# A nanobody against a MerR-type protein from Polyangiaceae

The nanobody covers a histidine-rich helix face and an adjoining acidic patch on its target, an HTH merR-type domain-containing protein from Polyangiaceae.

Target sequence: MYYAGNATKITGLSYRQLDNVVRNRLLQPSRGAAHGRGTVRGFSERDLIALRLVKELLDAGHRLSPFMHMIRYVQHGRGLPPLDQLDGKVLVSNGREAHVVDGAKMNLSGTLQTRRMLHVVDLGAAAGHVHHRIQQVARKPK

Starting nanobody: DVQLQASGGGSVQAGGSLRLSCVASQNVSEFYYLGWYRQVPGSQRERVALIYGDKTRYAGSVEGRFTISRDNAKNSIYLQMNNLKPEDSAVYYCRAKGERVYWGQGTQVTVSS

Structure prediction before any mutation:
Amino acid sequence: MYYAGNATKITGLSYRQLDNVVRNRLLQPSRGAAHGRGTVRGFSERDLIALRLVKELLDAGHRLSPFMHMIRYVQHGRGLPPLDQLDGKVLVSNGREAHVVDGAKMNLSGTLQTRRMLHVVDLGAAAGHVHHRIQQVARKPK
Amino acid sequence: DVQLQASGGGSVQAGGSLRLSCVASQNVSEFYYLGWYRQVPGSQRERVALIYGDKTRYAGSVEGRFTISRDNAKNSIYLQMNNLKPEDSAVYYCRAKGERVYWGQGTQVTVSS
Repeated sequence: MYYAGNATKITGLSYRQLDNVVRNRLLQPSRGAAHGRGTVRGFSERDLIALRLVKELLDAGHRLSPFMHMIRYVQHGRGLPPLDQLDGKVLVSNGREAHVVDGAKMNLSGTLQTRRMLHVVDLGAAAGHVHHRIQQVARKPK
Repeated sequence: DVQLQASGGGSVQAGGSLRLSCVASQNVSEFYYLGWYRQVPGSQRERVALIYGDKTRYAGSVEGRFTISRDNAKNSIYLQMNNLKPEDSAVYYCRAKGERVYWGQGTQVTVSS
């Protein structure tokens, strides 16, 4: 589990951005660790990947509300592959459902037959960024 | 821009070994994923081996025979290929992915029965 100070370092969100997202209930940290006392809350690695997507959306000038289904799917979706198998995976959403597909096997023509608009996110890049930063934070003295 | 230079391919008899090398123009420790892929003409490029943090993963068809490694001091990744089979014949490509994806030019491996 990761606390706010390290969450900002890992995701690239400013403390103000992270606080804003949490206070406005756009994303909540997962429950506190399995220590059984509920006063301390931390971010899981899935939460950090979701927050990395938030960072990227904010940097691109997007409002978050159209993307919240995808963000919550990354946090809690049952179909998410193991986090070490996300390279090459993309997250595809029509705003109501989200699915992880192999980017090399994605059939855009068939997908568009049932949908006019899709959100497509390089899930592997977001997960890779988070994992890379976790290792950097773990290596620092202190 | 990142350049990847792959080498070490060649022809070998079945049961033999080869070691592929890939030299990057910048520090390989900066990438999220390092890997080797292979392609037979007419087929999709398939992942053979991956480094992800401290972990490695292999395609089932090569597990136990191939070993991926890296040397950060030399900005290089390697693929040690042992007990080669004719079905391992392909062009092998190294790949480095950070925010962007970079590919090497490929090196041919040919395994004769």

All structures and binding effects described here are computed rather than measured. Numbering runs sequentially along each chain, without an antibody scheme. Each variant is built on and compared with the baseline, the best design so far.

## E30W/Y52W/E99S

Binder Glu30 grazes target His132, Tyr52 contacts target Leu83, Asp84 and His131, and Glu99 lies near the like-charged target Glu56. What do two tryptophans and a serine do here?

The variant is predicted to bind far worse and has no reliable docked position. Tryptophan may crowd the site at 52, but the mutations cannot be judged separately.

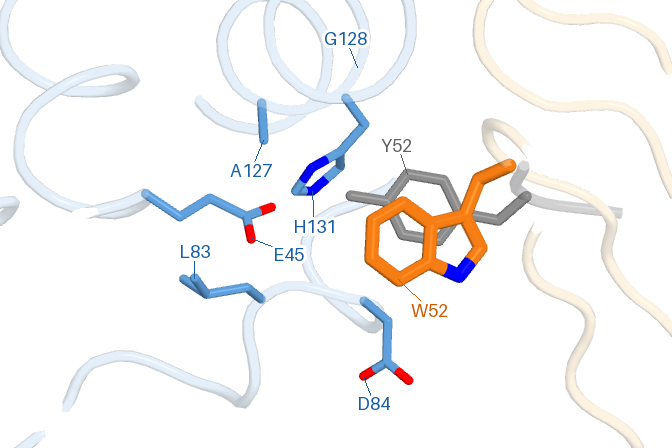
Y52W is shown near target Leu83, Asp84 and His131, with the old side chain gray, the new one orange and target residues blue. These views use one predicted model apiece and draw its polar contacts as dashes; only those that persist from model to model count as bonds in the text.

## G53F

Gly53, in the binder's CDR2, only brushes target His131 and Gln135. How does a phenyl ring fare here?

Predicted binding is improved, and G53F joins the baseline. Phe53 lies against target Gly128, His131, His132 and Gln135, probably burying helix surface that glycine leaves open. Binder Lys55 gains a salt bridge to target Asp84, although binder Tyr33 and Tyr52 lose some contact.

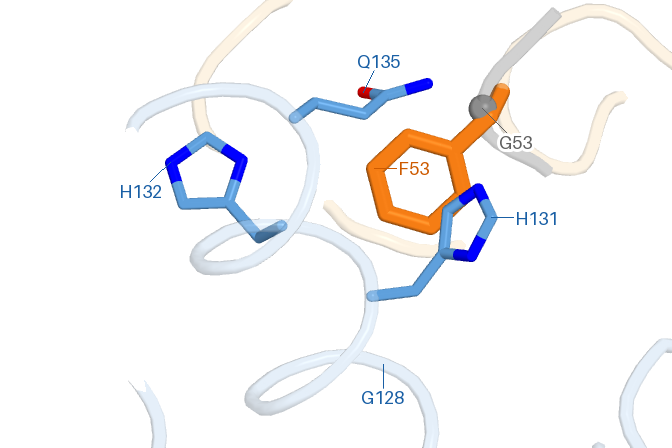
G53F is shown beside target Gly128, His131, His132 and Gln135.

## Y33R/L50S/K55R

Binder Tyr33 rests against target Asp87 and hydrogen-bonds to the target's Gly124 backbone. Binder Leu50 skims that same aspartate, and Lys55 pairs with target Asp84. What follows from two arginines and a serine?

Predicted binding is sharply reduced, with no dependable complex. Extra positive charge near the acidic patch apparently does not suffice, perhaps because the Tyr33 ring is lost.

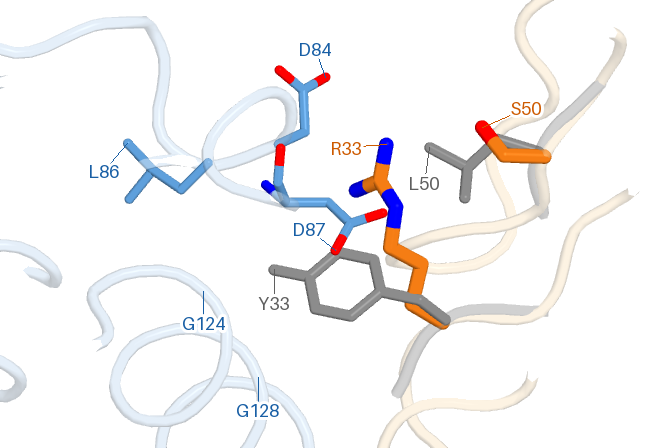
Y33R/L50S is overlaid on the earlier pose near target Asp87 and Gly124.

## F53R

Binder Phe53 covers the target helix around His131. What happens with arginine in its place?

This variant is predicted to bind more weakly, so Phe53 stays. Arg53 forms a salt bridge with target Glu45 and touches target Leu83, Asp84 and His131. A rigid ring may suit this site better than a flexible chain whose charge is costly to remove from water.

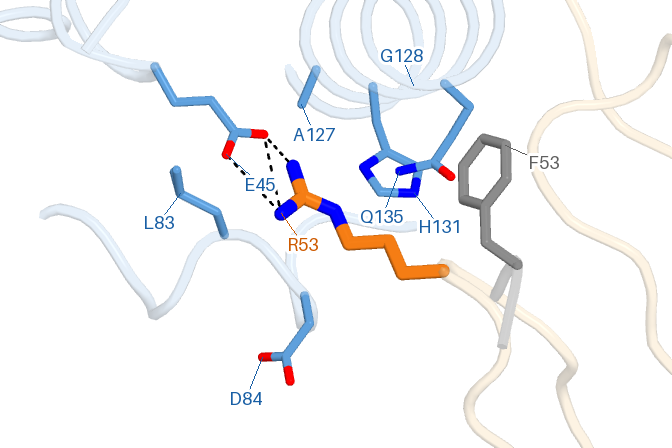
F53R appears with target Glu45, Leu83, Asp84 and His131.

## Y32T/Y33H/F53L

Binder Tyr32 spans the target helix from Ala125 to His132, Tyr33 meets target Asp87 and Gly124, and Phe53 sits against target His131. How do smaller side chains compare?

They are predicted to bind much worse, and the nanobody's placement becomes uncertain. Lost aromatic surface is a plausible cause, though no single ring can be blamed.

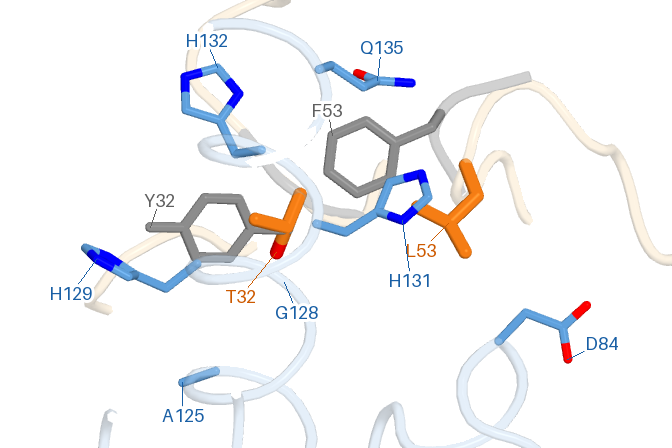
F53L and Y32T are laid onto the earlier pose beside target Gly128, His129, His131 and His132.

## E30G/K97G/G98S

Binder Lys97 forms a salt bridge with target Asp122, Gly98 grazes target Ala125, and Glu30 has no lasting contact. What is the effect of two glycines and a serine?

Predicted binding is greatly reduced, leaving no trustworthy pose. Removing the lysine's charge may be responsible, as may altered loop flexibility.

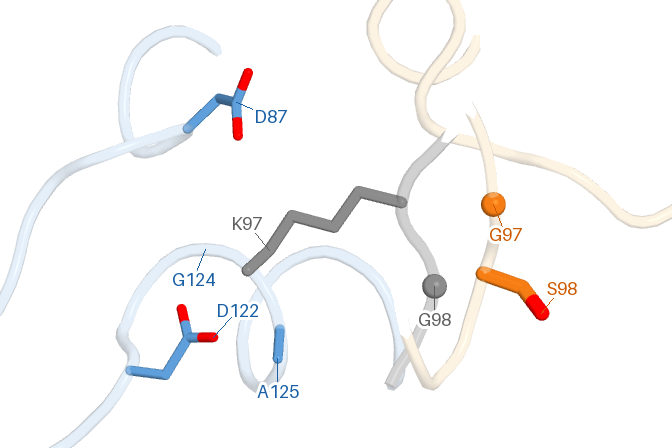
K97G/G98S is superimposed on the earlier pose near target Asp122 and Ala125.

## S29K/Y52H/G98Y

Binder Ser29 and Gly98 lightly touch target His132 and Ala125, respectively, while Tyr52 leans on target Asp84 and His131. What if the small residues grow and the ring shrinks?

The combination is predicted to bind far more weakly. No convincing complex emerges, so contacts cannot explain the result.

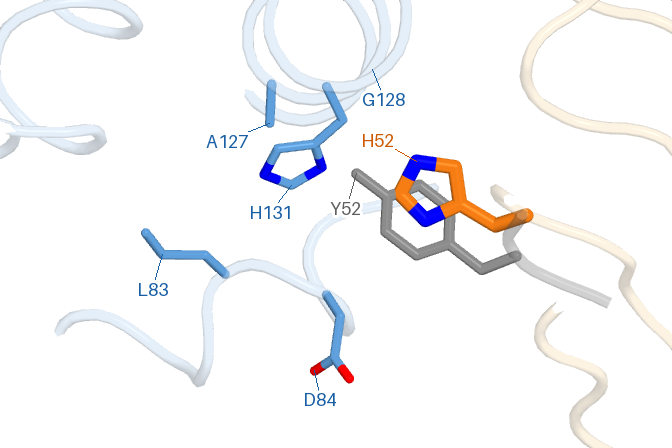
Y52H is drawn with target Leu83, Asp84 and His131.

## Y52A/T56P/K97R

Binder Tyr52 contacts target Asp84 and His131, Thr56 has no steady partner, and Lys97 pairs with target Asp122. How do alanine, proline and arginine perform?

The variant is predicted to bind more tightly, and all three mutations carry forward. Arg97 bridges target Asp87 and Asp122 and touches Ala125, plausibly because its broad guanidinium group can span both carboxylates.

Ala52 hardly reaches the target. Binder Phe53 shifts toward target Leu83, leaving Gly128, His132 and Gln135, and binder Tyr33 gains a hydrogen bond to the target's Gly128 backbone. Any of the mutations could contribute.

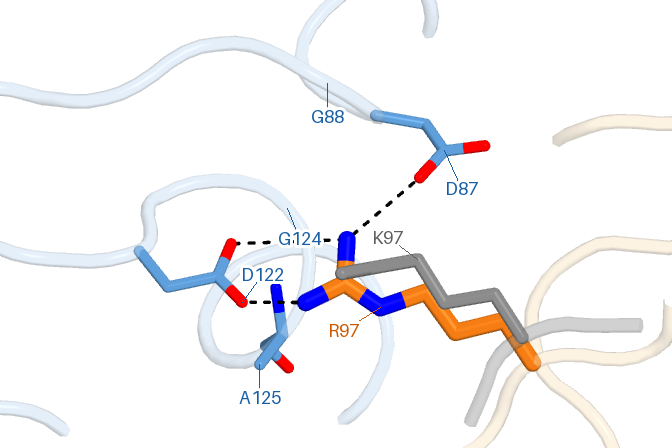
K97R is shown among target Asp87, Asp122 and Ala125.

## Y32V

Tyr32, in the binder's CDR1, lies across target Gly128, His129 and His132 and hydrogen-bonds to His129. What does valine do here?

Predicted binding is strongly reduced. Val32 still touches target Gly128 and His132 but loses His129. This lone mutation suggests that tyrosine's reach and hydrogen bonding matter.

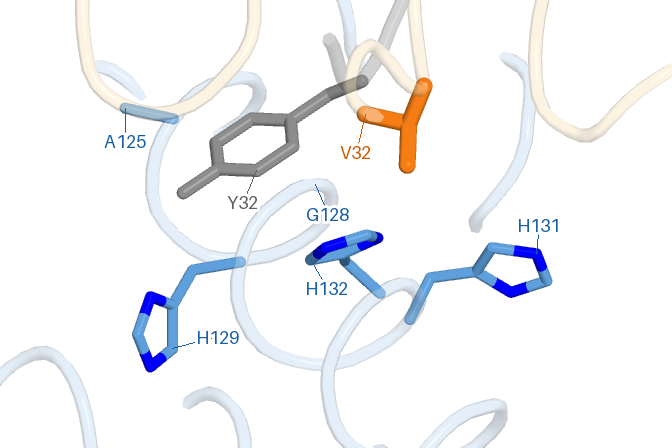
Y32V appears beside target Gly128, His129 and His132.

## Y32H/F53Q/R57Y

Binder Tyr32 bonds to target His129, Phe53 contacts target Leu83, Asp84, Ala127 and His131, and Arg57 pairs with target Asp84. How do histidine, glutamine and tyrosine compare?

Together they are predicted to bind much worse, without a credible binding arrangement. Losing nonpolar packing and a salt bridge at once could account for this.

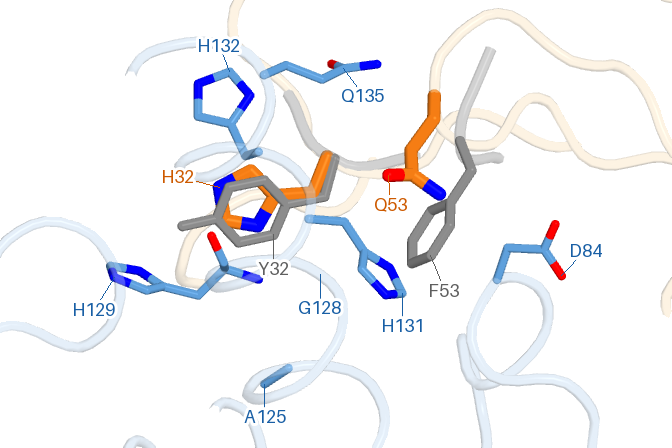
Y32H/F53Q is shown with target Asp84, His129, His131 and His132.

## L50Q/G98N/V101I

Binder Leu50 just reaches target Asp87, while binder Gly98 and Val101 make no persistent contact. What comes of glutamine, asparagine and isoleucine?

This set is predicted to bind better and becomes the baseline. Gln50 hydrogen-bonds to target Asp87, whereas Asn98 and Ile101 find no steady partner. Binder Asp54 gains a hydrogen bond to target Gln135, and binder Arg57 loses its salt bridge. An amide probably suits the aspartate better than leucine does, but its effect is not isolated.

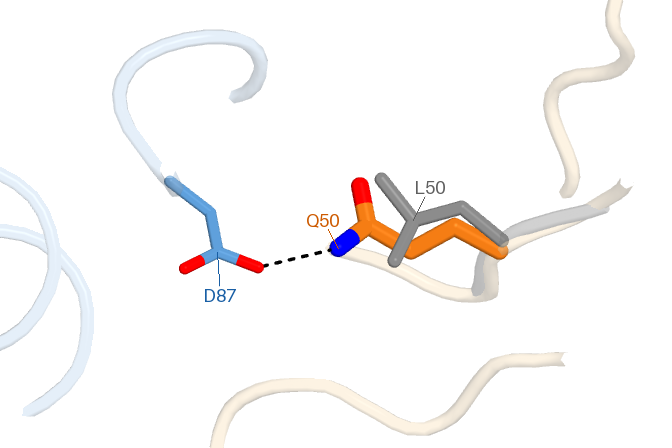
L50Q is drawn next to target Asp87.

## S29D

Binder Ser29 makes glancing contact with target His132. What does a negative charge do here?

Predicted binding is essentially unchanged, and the baseline keeps serine. Asp29 touches the histidine just as lightly, probably too peripheral to matter.

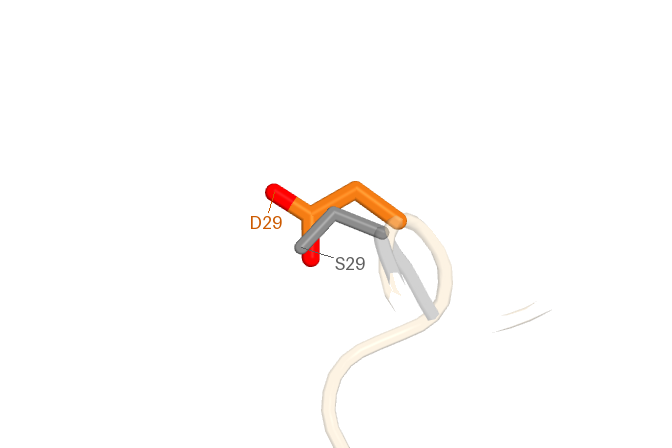
S29D is shown with no target residue close enough to draw.

## Y32S/Y33L/R95Q

Binder Tyr32 hydrogen-bonds to target His129, and Tyr33 to the target backbone at Gly124 and Gly128. Binder Arg95 pairs with target Asp87. How do serine, leucine and glutamine fare?

The variant is predicted to bind far worse and cannot be placed reliably. It likely weakens the hold on both the helix and the acidic patch.

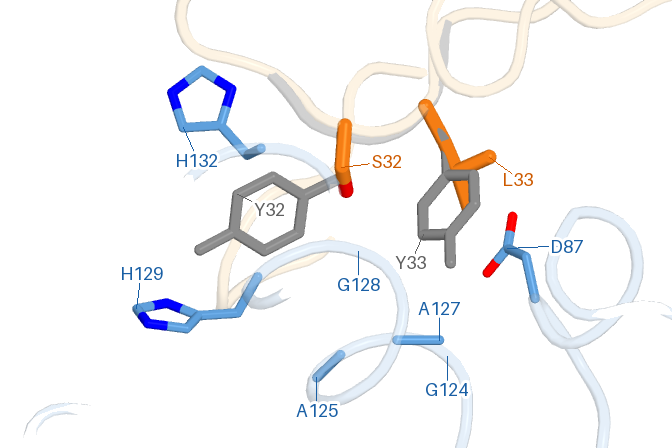
Y32S/Y33L is overlaid on the earlier pose near target Asp87, Gly124, Gly128 and His129.

## Y32H/D54G/E99F

Binder Tyr32 and Glu99 both hydrogen-bond to target His129, with Glu99 still near target Glu56. Binder Asp54 bonds to target Gln135. What changes with histidine at 32, glycine at 54 and phenylalanine at 99?

Predicted binding is reduced. His32 preserves the helix packing and bonds to the target's His129 backbone, but Gly54 and Phe99 make no stable contact. Their lost hydrogen bonds may outweigh any relief from charge repulsion.

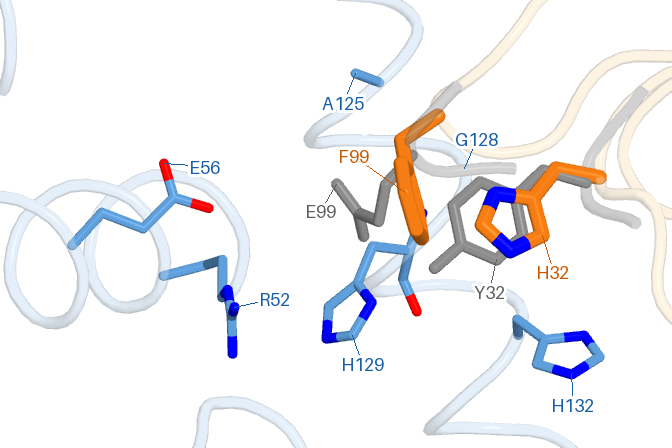
Y32H/E99F appears with target Glu56, Gly128, His129 and His132.

## S29V/F53M/R97G

Binder Ser29 brushes target His132, Phe53 sits between target Leu83 and His131, and Arg97 links target Asp87 and Asp122. What do valine, methionine and glycine bring?

The result is predicted to bind much more weakly. Met53 retains most of the ring's contacts, but Val29 and Gly97 are disengaged, and binder Tyr32 leaves target His129 and His132. Losing the arginine is a likely cause, and a new salt bridge from binder Glu30 to target Arg139 does not compensate.

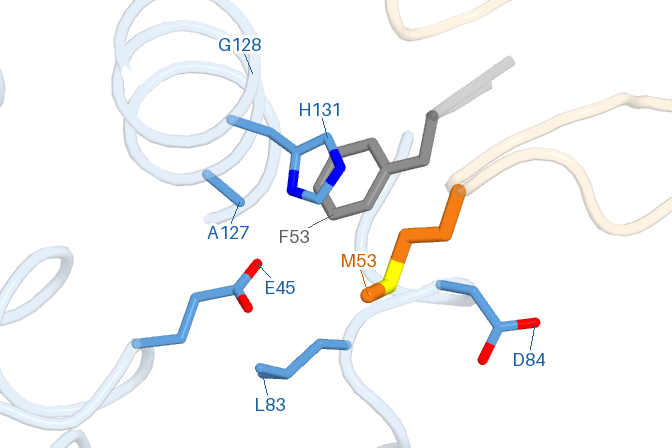
F53M is shown among target Leu83, Asp84, Ala127 and His131.

## Y32G/D54R/R57T

Binder Tyr32 covers target Gly128, His129 and His132, Asp54 bonds to target Gln135, and Arg57 rests on target Gln85. What happens with glycine, arginine and threonine?

Predicted binding is heavily reduced. Gly32 only skims target His131, and Arg54 and Thr57 lack steady partners. Binder Asn98 and Glu99 gain packing against target His132 and His129, apparently too little to replace the lost contacts.

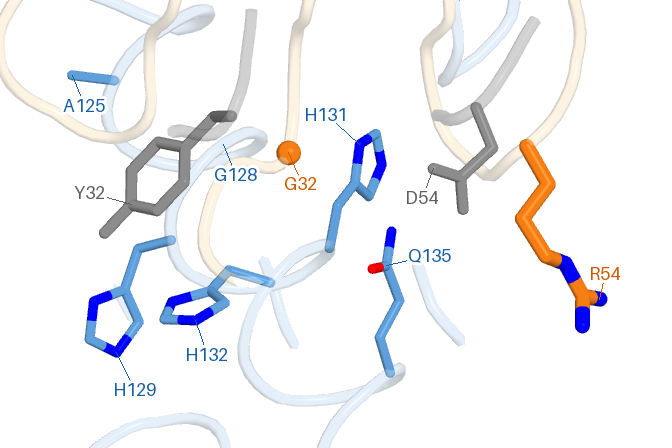
Y32G/D54R is drawn with target His129, His131, His132 and Gln135.

## The resulting design and what the target favors

The best design carries L50Q/Y52A/G53F/T56P/K97R/G98N/V101I. It is predicted to bind far better than the starting nanobody, with a confidently modelled interface.

Final sequence: DVQLQASGGGSVQAGGSLRLSCVASQNVSEFYYLGWYRQVPGSQRERVAQIAFDKPRYAGSVEGRFTISRDNAKNSIYLQMNNLKPEDSAVYYCRARNERIYWGQGTQVTVSS

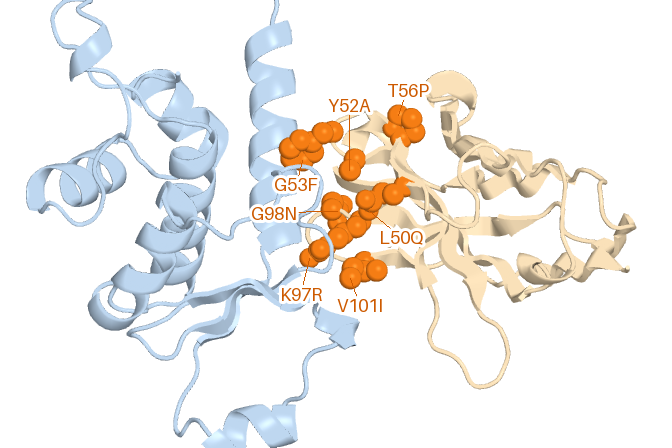
The whole final complex shows the target in pale blue and the binder in pale orange, with side chains that differ from the start as orange spheres.

Along the target helix, the predictions favor aromatic binder residues. Tyr32 reaches target His129, Tyr33 bonds to the backbone at target Gly124 and Gly128, and Phe53 fits between helix and loop. Single mutations support the choices at 32 and 53, while the case for Tyr33 rests on its contacts and on combined mutations.

At the acidic patch, they favor positive charges and hydrogen-bond donors. Binder Arg47, Gln50, Arg95 and Arg97 surround target Asp87, Arg97 also reaches target Asp122, and Lys55 pairs with target Asp84. Binder position 52 can be small in this setting, and 29 accepts serine or aspartate.

The predictions argue against shrinking binder Tyr32, putting arginine at 53, or combining mutations that strip the rings or the charges at 95 and 97. Even on this acidic surface, a new salt bridge does not guarantee tighter predicted binding.